# Minibinder variants against a Sce7726 family protein

The target is a Sce7726 family protein from Gammaproteobacteria, possibly a single domain of it.

Target sequence: MTLNDPEIRIALKEYLLRLPTKPQVILEELHVHKGNAIADLVAVYKEPHCYEIKGDNDNITRIEKQGFFYNLVFNKITLVTTQKHLNNALSKAPAHWGIIVVSHDDCKFKIKHHRKASNNPFFNKEKAIQTLWRQEMISIIQEQKLDISLKLNKTDLASNLASLLNKGTIHTNVAKMLTARSFAKAQSH

The site spans helices and loops, where the target's hydrophobic Phe68, Phe69, Leu72 and Phe122 lie among polar residues such as His33, Asn124 and Lys127.

Starting minibinder, 67 residues: GLEEVVEEAEEVVERYENGEGGLRPAAVRQFVRLFRNVVATSDDPNVSDEEREAMLRRLDRLLERVQ

The binder meets this surface mainly with its first two helices, and all mutations are in the binder. The structures and binding effects are computed, not measured, and may be mistaken.

1. What does Glu8Ala + Phe35Lys do to the starting design? Glu8, on the first helix, hydrogen-bonds to target His33, touches Leu72 and forms a salt bridge with Lys127. Phe35, on the second, rests against target Phe68. The design ranks lower, with no reliable binding pose. Lost polar contacts or a charge beside an aromatic ring could be responsible.

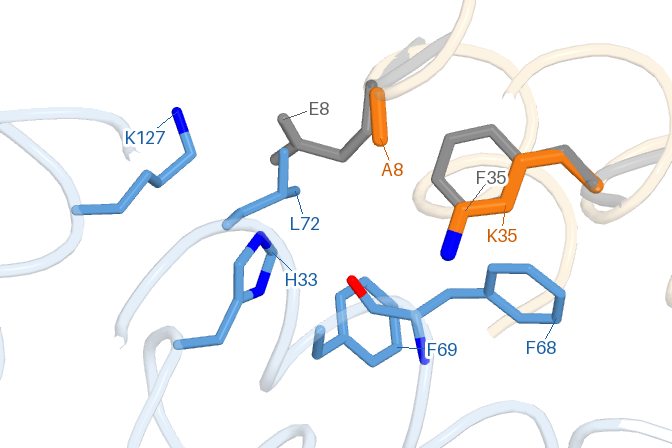
Glu8Ala + Phe35Lys laid onto the starting pose, with old side chains gray, new ones orange, and target His33, Phe68, Leu72 and Lys127 blue. Only one of the repeated predictions is pictured each time, with dashes for its possible hydrogen bonds; the description keeps to bonds found in a majority of the models.

2. How does Glu11Gln + Glu64Ala fare? Glu11, on the first helix, hydrogen-bonds to target Asn124 and pairs with Lys127, while the binder's Glu64, on the third, makes no lasting target contact. The ranking is about level, and the start is kept. Gln11 only grazes target Lys127 and Ala64 stays unengaged, suggesting that this salt bridge is dispensable.

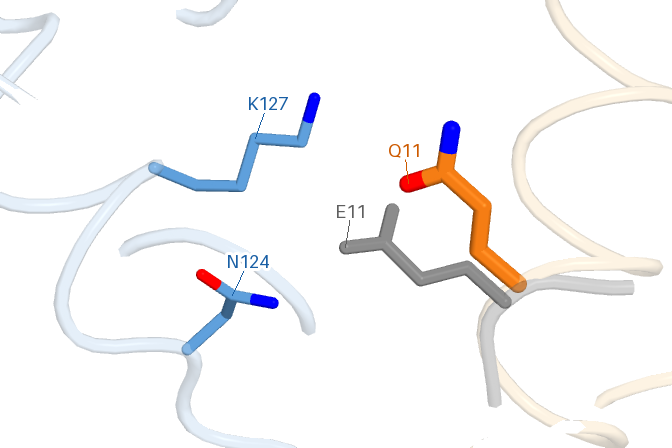
Glu11Gln beside target Asn124 and Lys127.

3. What follows from Glu8Ile + Ser48Asp? Glu8 contacts target His33, Leu72 and Lys127, whereas Ser48, in a binder loop, has no consistent partner. This is a poorer predicted binder, and its placement is uncertain. Isoleucine's inability to hydrogen-bond through its side chain may matter, though the loop mutation could contribute.

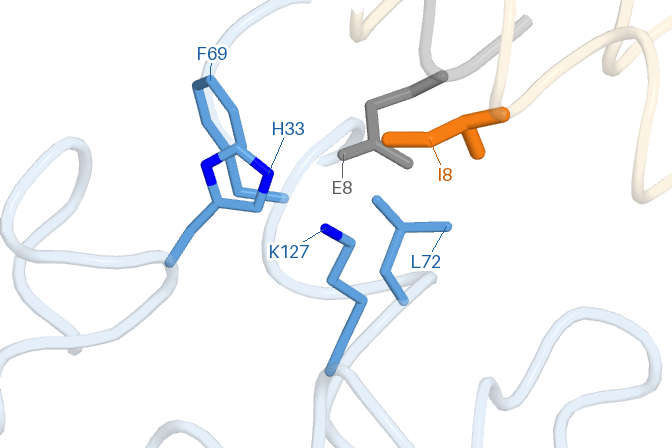
Glu8Ile with target His33, Phe69, Leu72 and Lys127.

4. Where does Glu11Asp + Ala27Tyr rank? Glu11 reaches target Asn124 and Lys127, and Ala27, on the second helix, brushes target Phe122. The design comes out behind in the prediction, without a dependable pose. Aspartate may be too short, or tyrosine too bulky.

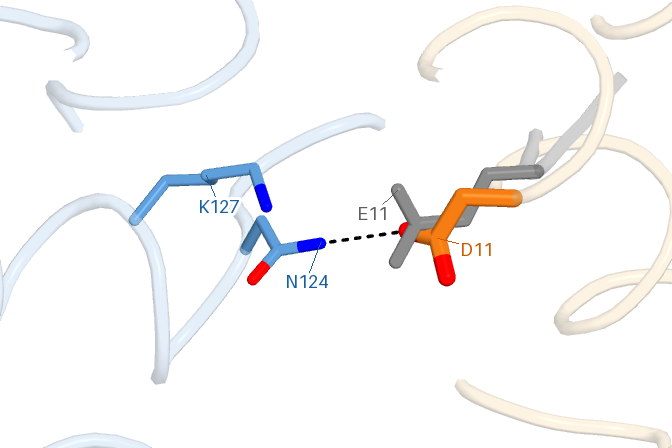
Glu11Asp near target Asn124 and Lys127.

5. What about Glu8Asn + Thr41Trp? Glu8 engages target His33, Leu72 and Lys127, and Thr41, on the second helix, leans on target Arg62. The result is inferior by the score, and no clear pose emerges. Asparagine may lack the reach of glutamate, or tryptophan may crowd the interface.

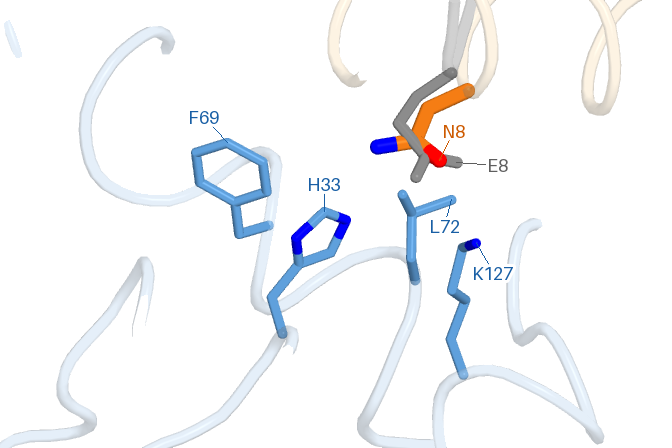
Glu8Asn with target His33, Phe69, Leu72 and Lys127.

6. How does Gly1Tyr + Glu11Ser compare? The binder's terminal Gly1 skims target Asn36 and Lys65, and Glu11 bonds with target Asn124 and Lys127. The design ranks lower than the start. Its pose is unresolved, so contacts cannot explain the result.

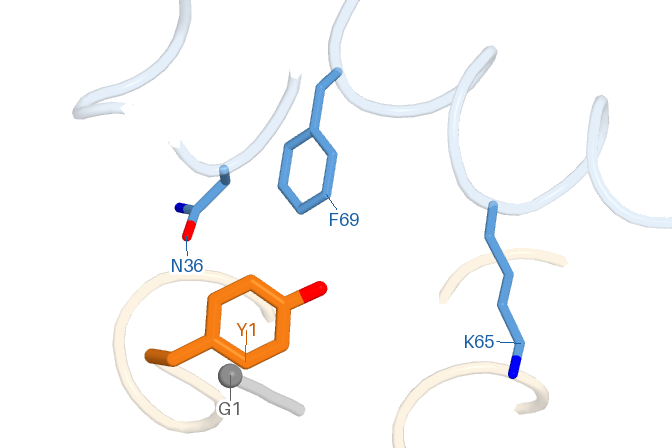
Gly1Tyr near target Asn36, Lys65 and Phe69.

7. What happens with Val12Leu + Phe31Thr? Val12, on the first helix, touches target Phe122, and Phe31, on the second, lies against target Asn71, Leu72 and Phe122. The pair gives a poorer predicted binder that cannot be placed reliably. Removing the ring plausibly leaves a hydrophobic gap, although the larger leucine could also interfere.

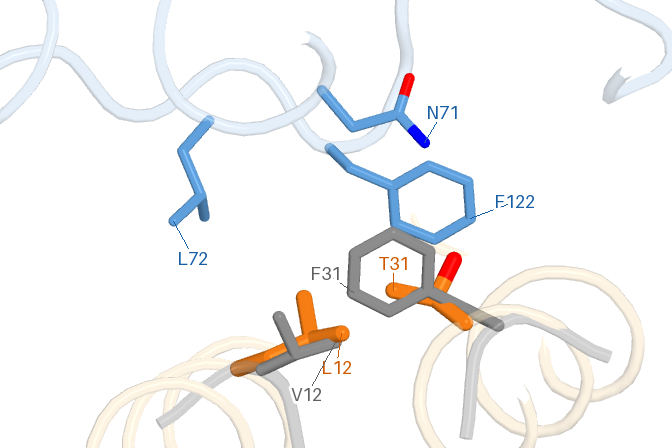
Val12Leu + Phe31Thr with target Asn71, Leu72 and Phe122.

8. What is the effect of Arg15Lys + Leu34Met? Arg15, on the first helix, hydrogen-bonds to the backbone of target Phe122 and Phe123. Leu34, on the second, touches target Phe68. The prediction is roughly unchanged, so the start remains the best design so far. Met34 reaches target Glu64, Gly67 and Pro94, but Lys15 only brushes target Asn124, and the binder's Glu11 loses its salt bridge. Gains and losses may cancel.

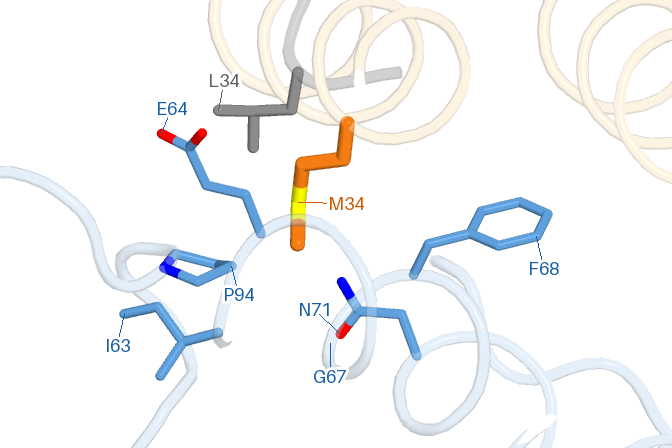
Leu34Met among target Glu64, Gly67, Phe68 and Pro94.

9. How does Leu34Met + Phe35Ala fare? Both original side chains rest on target Phe68. The design comes out far ahead in the prediction and becomes the best design so far. Met34 spans target Glu64, Gly67, Phe68 and Pro94, and Ala35 still touches Phe68. The binder's Glu4 replaces Glu11 in pairing with target Lys127, and its Arg15 bonds to the backbone of target Pro121. Alanine may let the helix settle while methionine extends its reach, but neither mutation is tested alone.

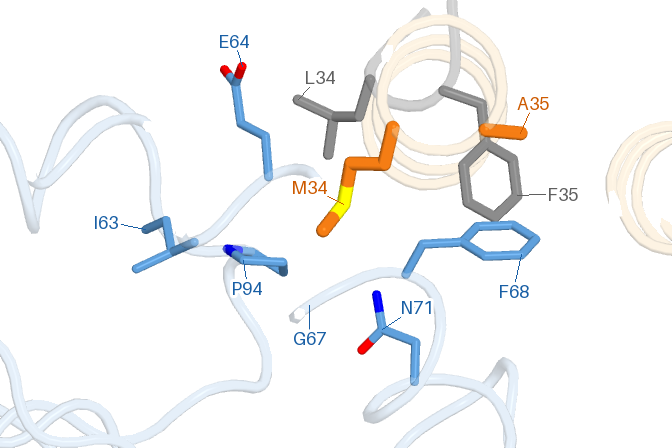
Leu34Met + Phe35Ala with target Glu64, Gly67, Phe68 and Pro94.

10. What does Glu4Tyr + Gln30Leu do to design 9? Glu4, on the first helix, pairs with target Lys127. Gln30, on the second, hydrogen-bonds to the backbone of target Lys92 and touches Pro94. The modelled interface deteriorates. Tyr4 contacts target His33 and Phe69 and hydrogen-bonds to Asn36, while Leu30 retains only target Pro94. The added packing apparently fails to repay the lost salt bridge and backbone bond.

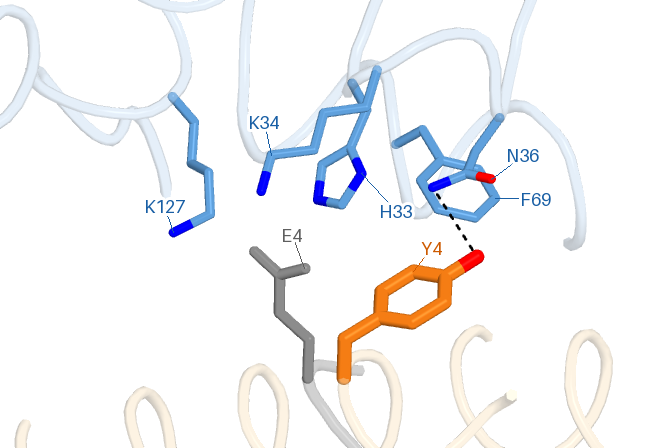
Glu4Tyr near target His33, Asn36, Phe69 and Lys127.

11. Where does Val28Ile + Phe31Trp rank? Val28, on the second helix, grazes target Phe122, and Phe31 now sits among target Phe68, Asn71, Leu72 and Phe122. The design ranks far below design 9. Both new residues keep the same partners, but the binder's Arg15 loses its bond to target Pro121, and its loop residue Leu23 leaves target Phe122. The extra bulk may push that target loop away.

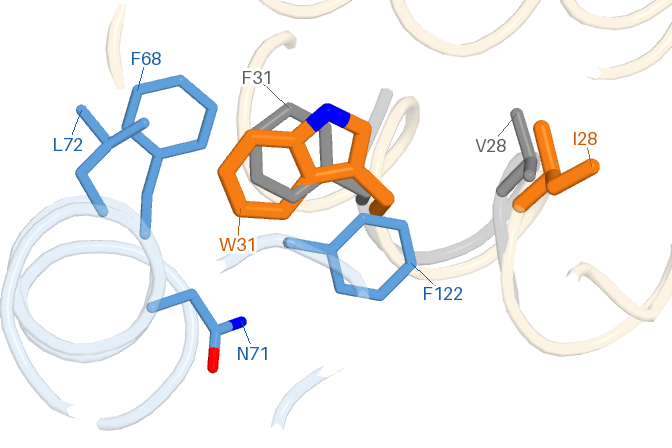
Val28Ile + Phe31Trp with target Phe68, Asn71, Leu72 and Phe122.

12. What comes of Arg15Leu + Met34Asp? Arg15 bonds to the backbone of target Pro121, though it lies near the like charge of Lys167. Met34 covers target Glu64, Gly67, Phe68 and Pro94. This is a far poorer predicted binder. Leu15 has no stable partner, Asp34 scarcely reaches target Phe68, and the binder's Gln30 loses its contacts. Leucine cannot replace arginine's hydrogen bond, and a short, charged aspartate probably suits neither the nonpolar surface nor target Glu64.

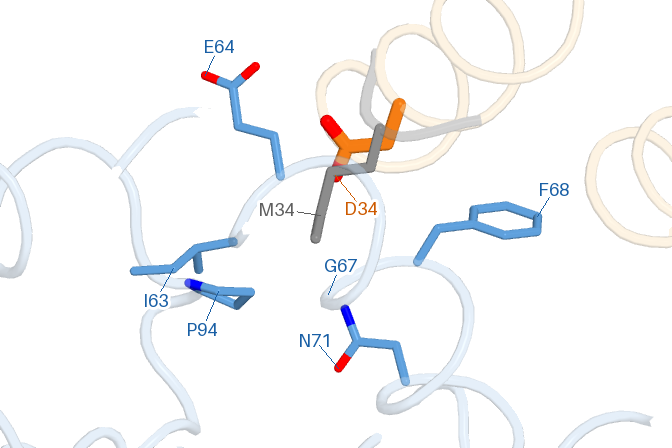
Met34Asp among target Glu64, Gly67, Phe68 and Pro94.

13. How does Glu8Gln + Met34Phe compare? Glu8 contacts target His33, Leu72 and Lys127, while Met34 lies across target Glu64, Gly67, Phe68 and Pro94. The modelled interface improves, making this the best design so far. Gln8 keeps target Leu72 and hydrogen-bonds to Asn124, Phe34 retains methionine's partners, and the binder's Asn37 gains a hydrogen bond to target Glu64. A rigid ring may fill the space over the target's glycine more snugly, though either mutation could supply the gain.

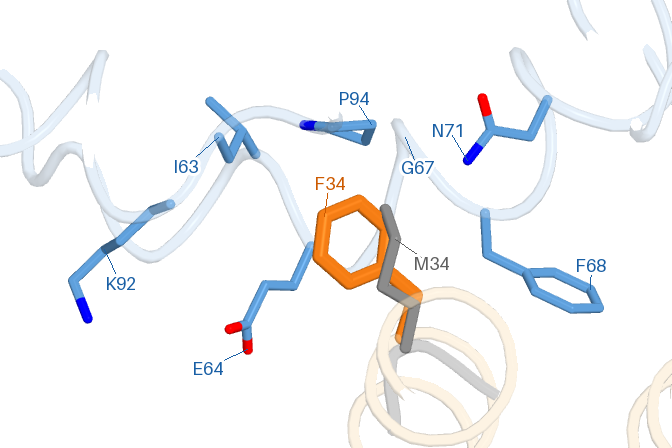
Met34Phe among target Glu64, Gly67, Phe68 and Pro94.

14. What does Gln30Ile + Phe31Leu do to design 13? Gln30 bonds to the backbone of target Lys92 and touches Pro94, and Phe31 meets target Phe68, Asn71, Leu72 and Phe122. The variant is inferior by the score. Ile30 keeps only target Pro94, Leu31 misses target Leu72, and the binder's Gln8 loses its hydrogen bond. These losses seem to outweigh a new contact between binder Phe34 and target Trp97.

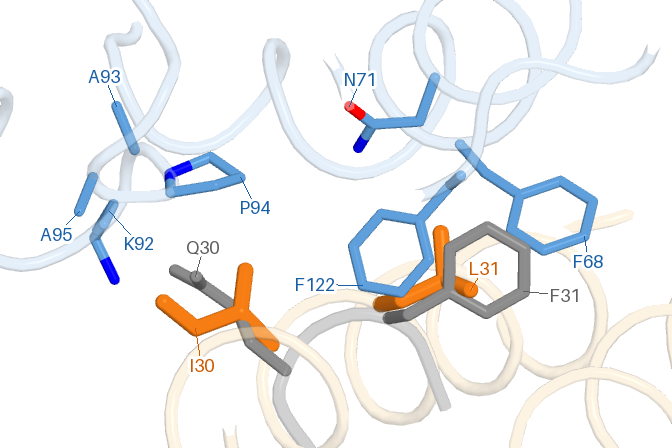
Gln30Ile + Phe31Leu with target Phe68, Asn71, Lys92, Pro94 and Phe122.

15. What happens with Phe31Thr + Phe34Met? Phe31 contacts target Phe68, Asn71, Leu72 and Phe122, and Phe34 covers target Glu64, Gly67, Phe68 and Pro94. The design comes out behind design 13 in the prediction. Met34 keeps the same partners, but Thr31 retains only target Phe68 and Phe122, and the binder's Gln8 leaves target Leu72. As in design 7, threonine is probably too small, although methionine may share the cost.

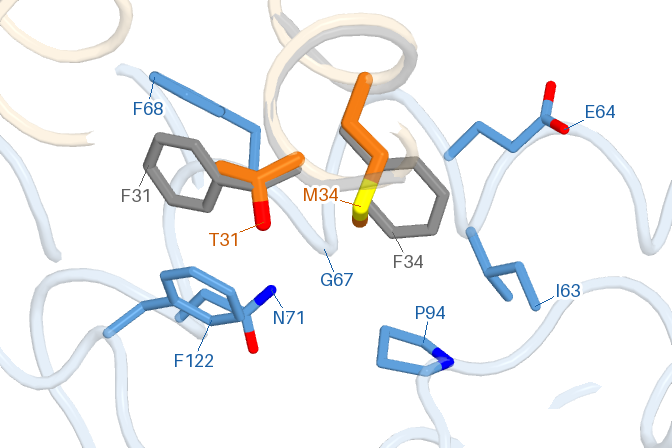
Phe31Thr + Phe34Met with target Glu64, Phe68, Asn71, Pro94 and Phe122.

Design 13 is the best overall. It differs from the start by Glu8Gln + Leu34Phe + Phe35Ala and is a far better predicted binder, with a confidently modelled interface.

Final sequence: GLEEVVEQAEEVVERYENGEGGLRPAAVRQFVRFARNVVATSDDPNVSDEEREAMLRRLDRLLERVQ

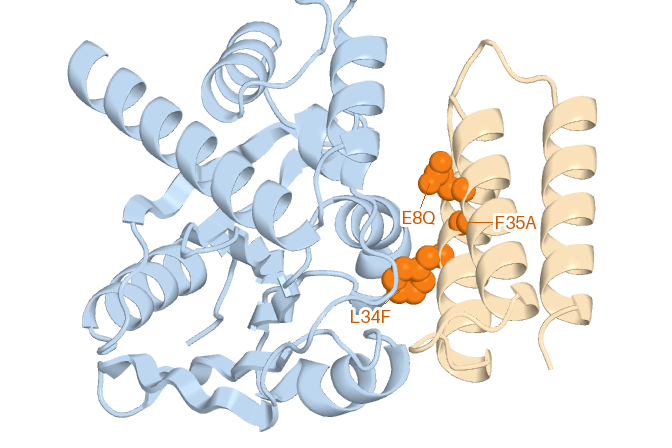
The final complex, with the target pale blue, the binder pale orange and the side chains of Glu8Gln + Leu34Phe + Phe35Ala as orange spheres.

The predictions favor a hydrophobic center on the binder's second helix: phenylalanine at 31 against target Phe68, Leu72 and Phe122, phenylalanine or methionine at 34 over target Gly67 and Pro94, and a small alanine at 35. The binder's Val5, Val12, Leu23 and Val38 extend this packing. Around it, the predictions favor long polar side chains: glutamate at 4 for target Lys127, glutamine or glutamate at 8, and arginine at 15 and glutamine at 30 for the target's backbone.

Because the mutations come in pairs, what to avoid is inferred. Lower-ranked designs carry a smaller or bulkier residue at 31, a charge at 34 or 35, shorter side chains at 8 or 11, or hydrophobic replacements for those surrounding polar residues.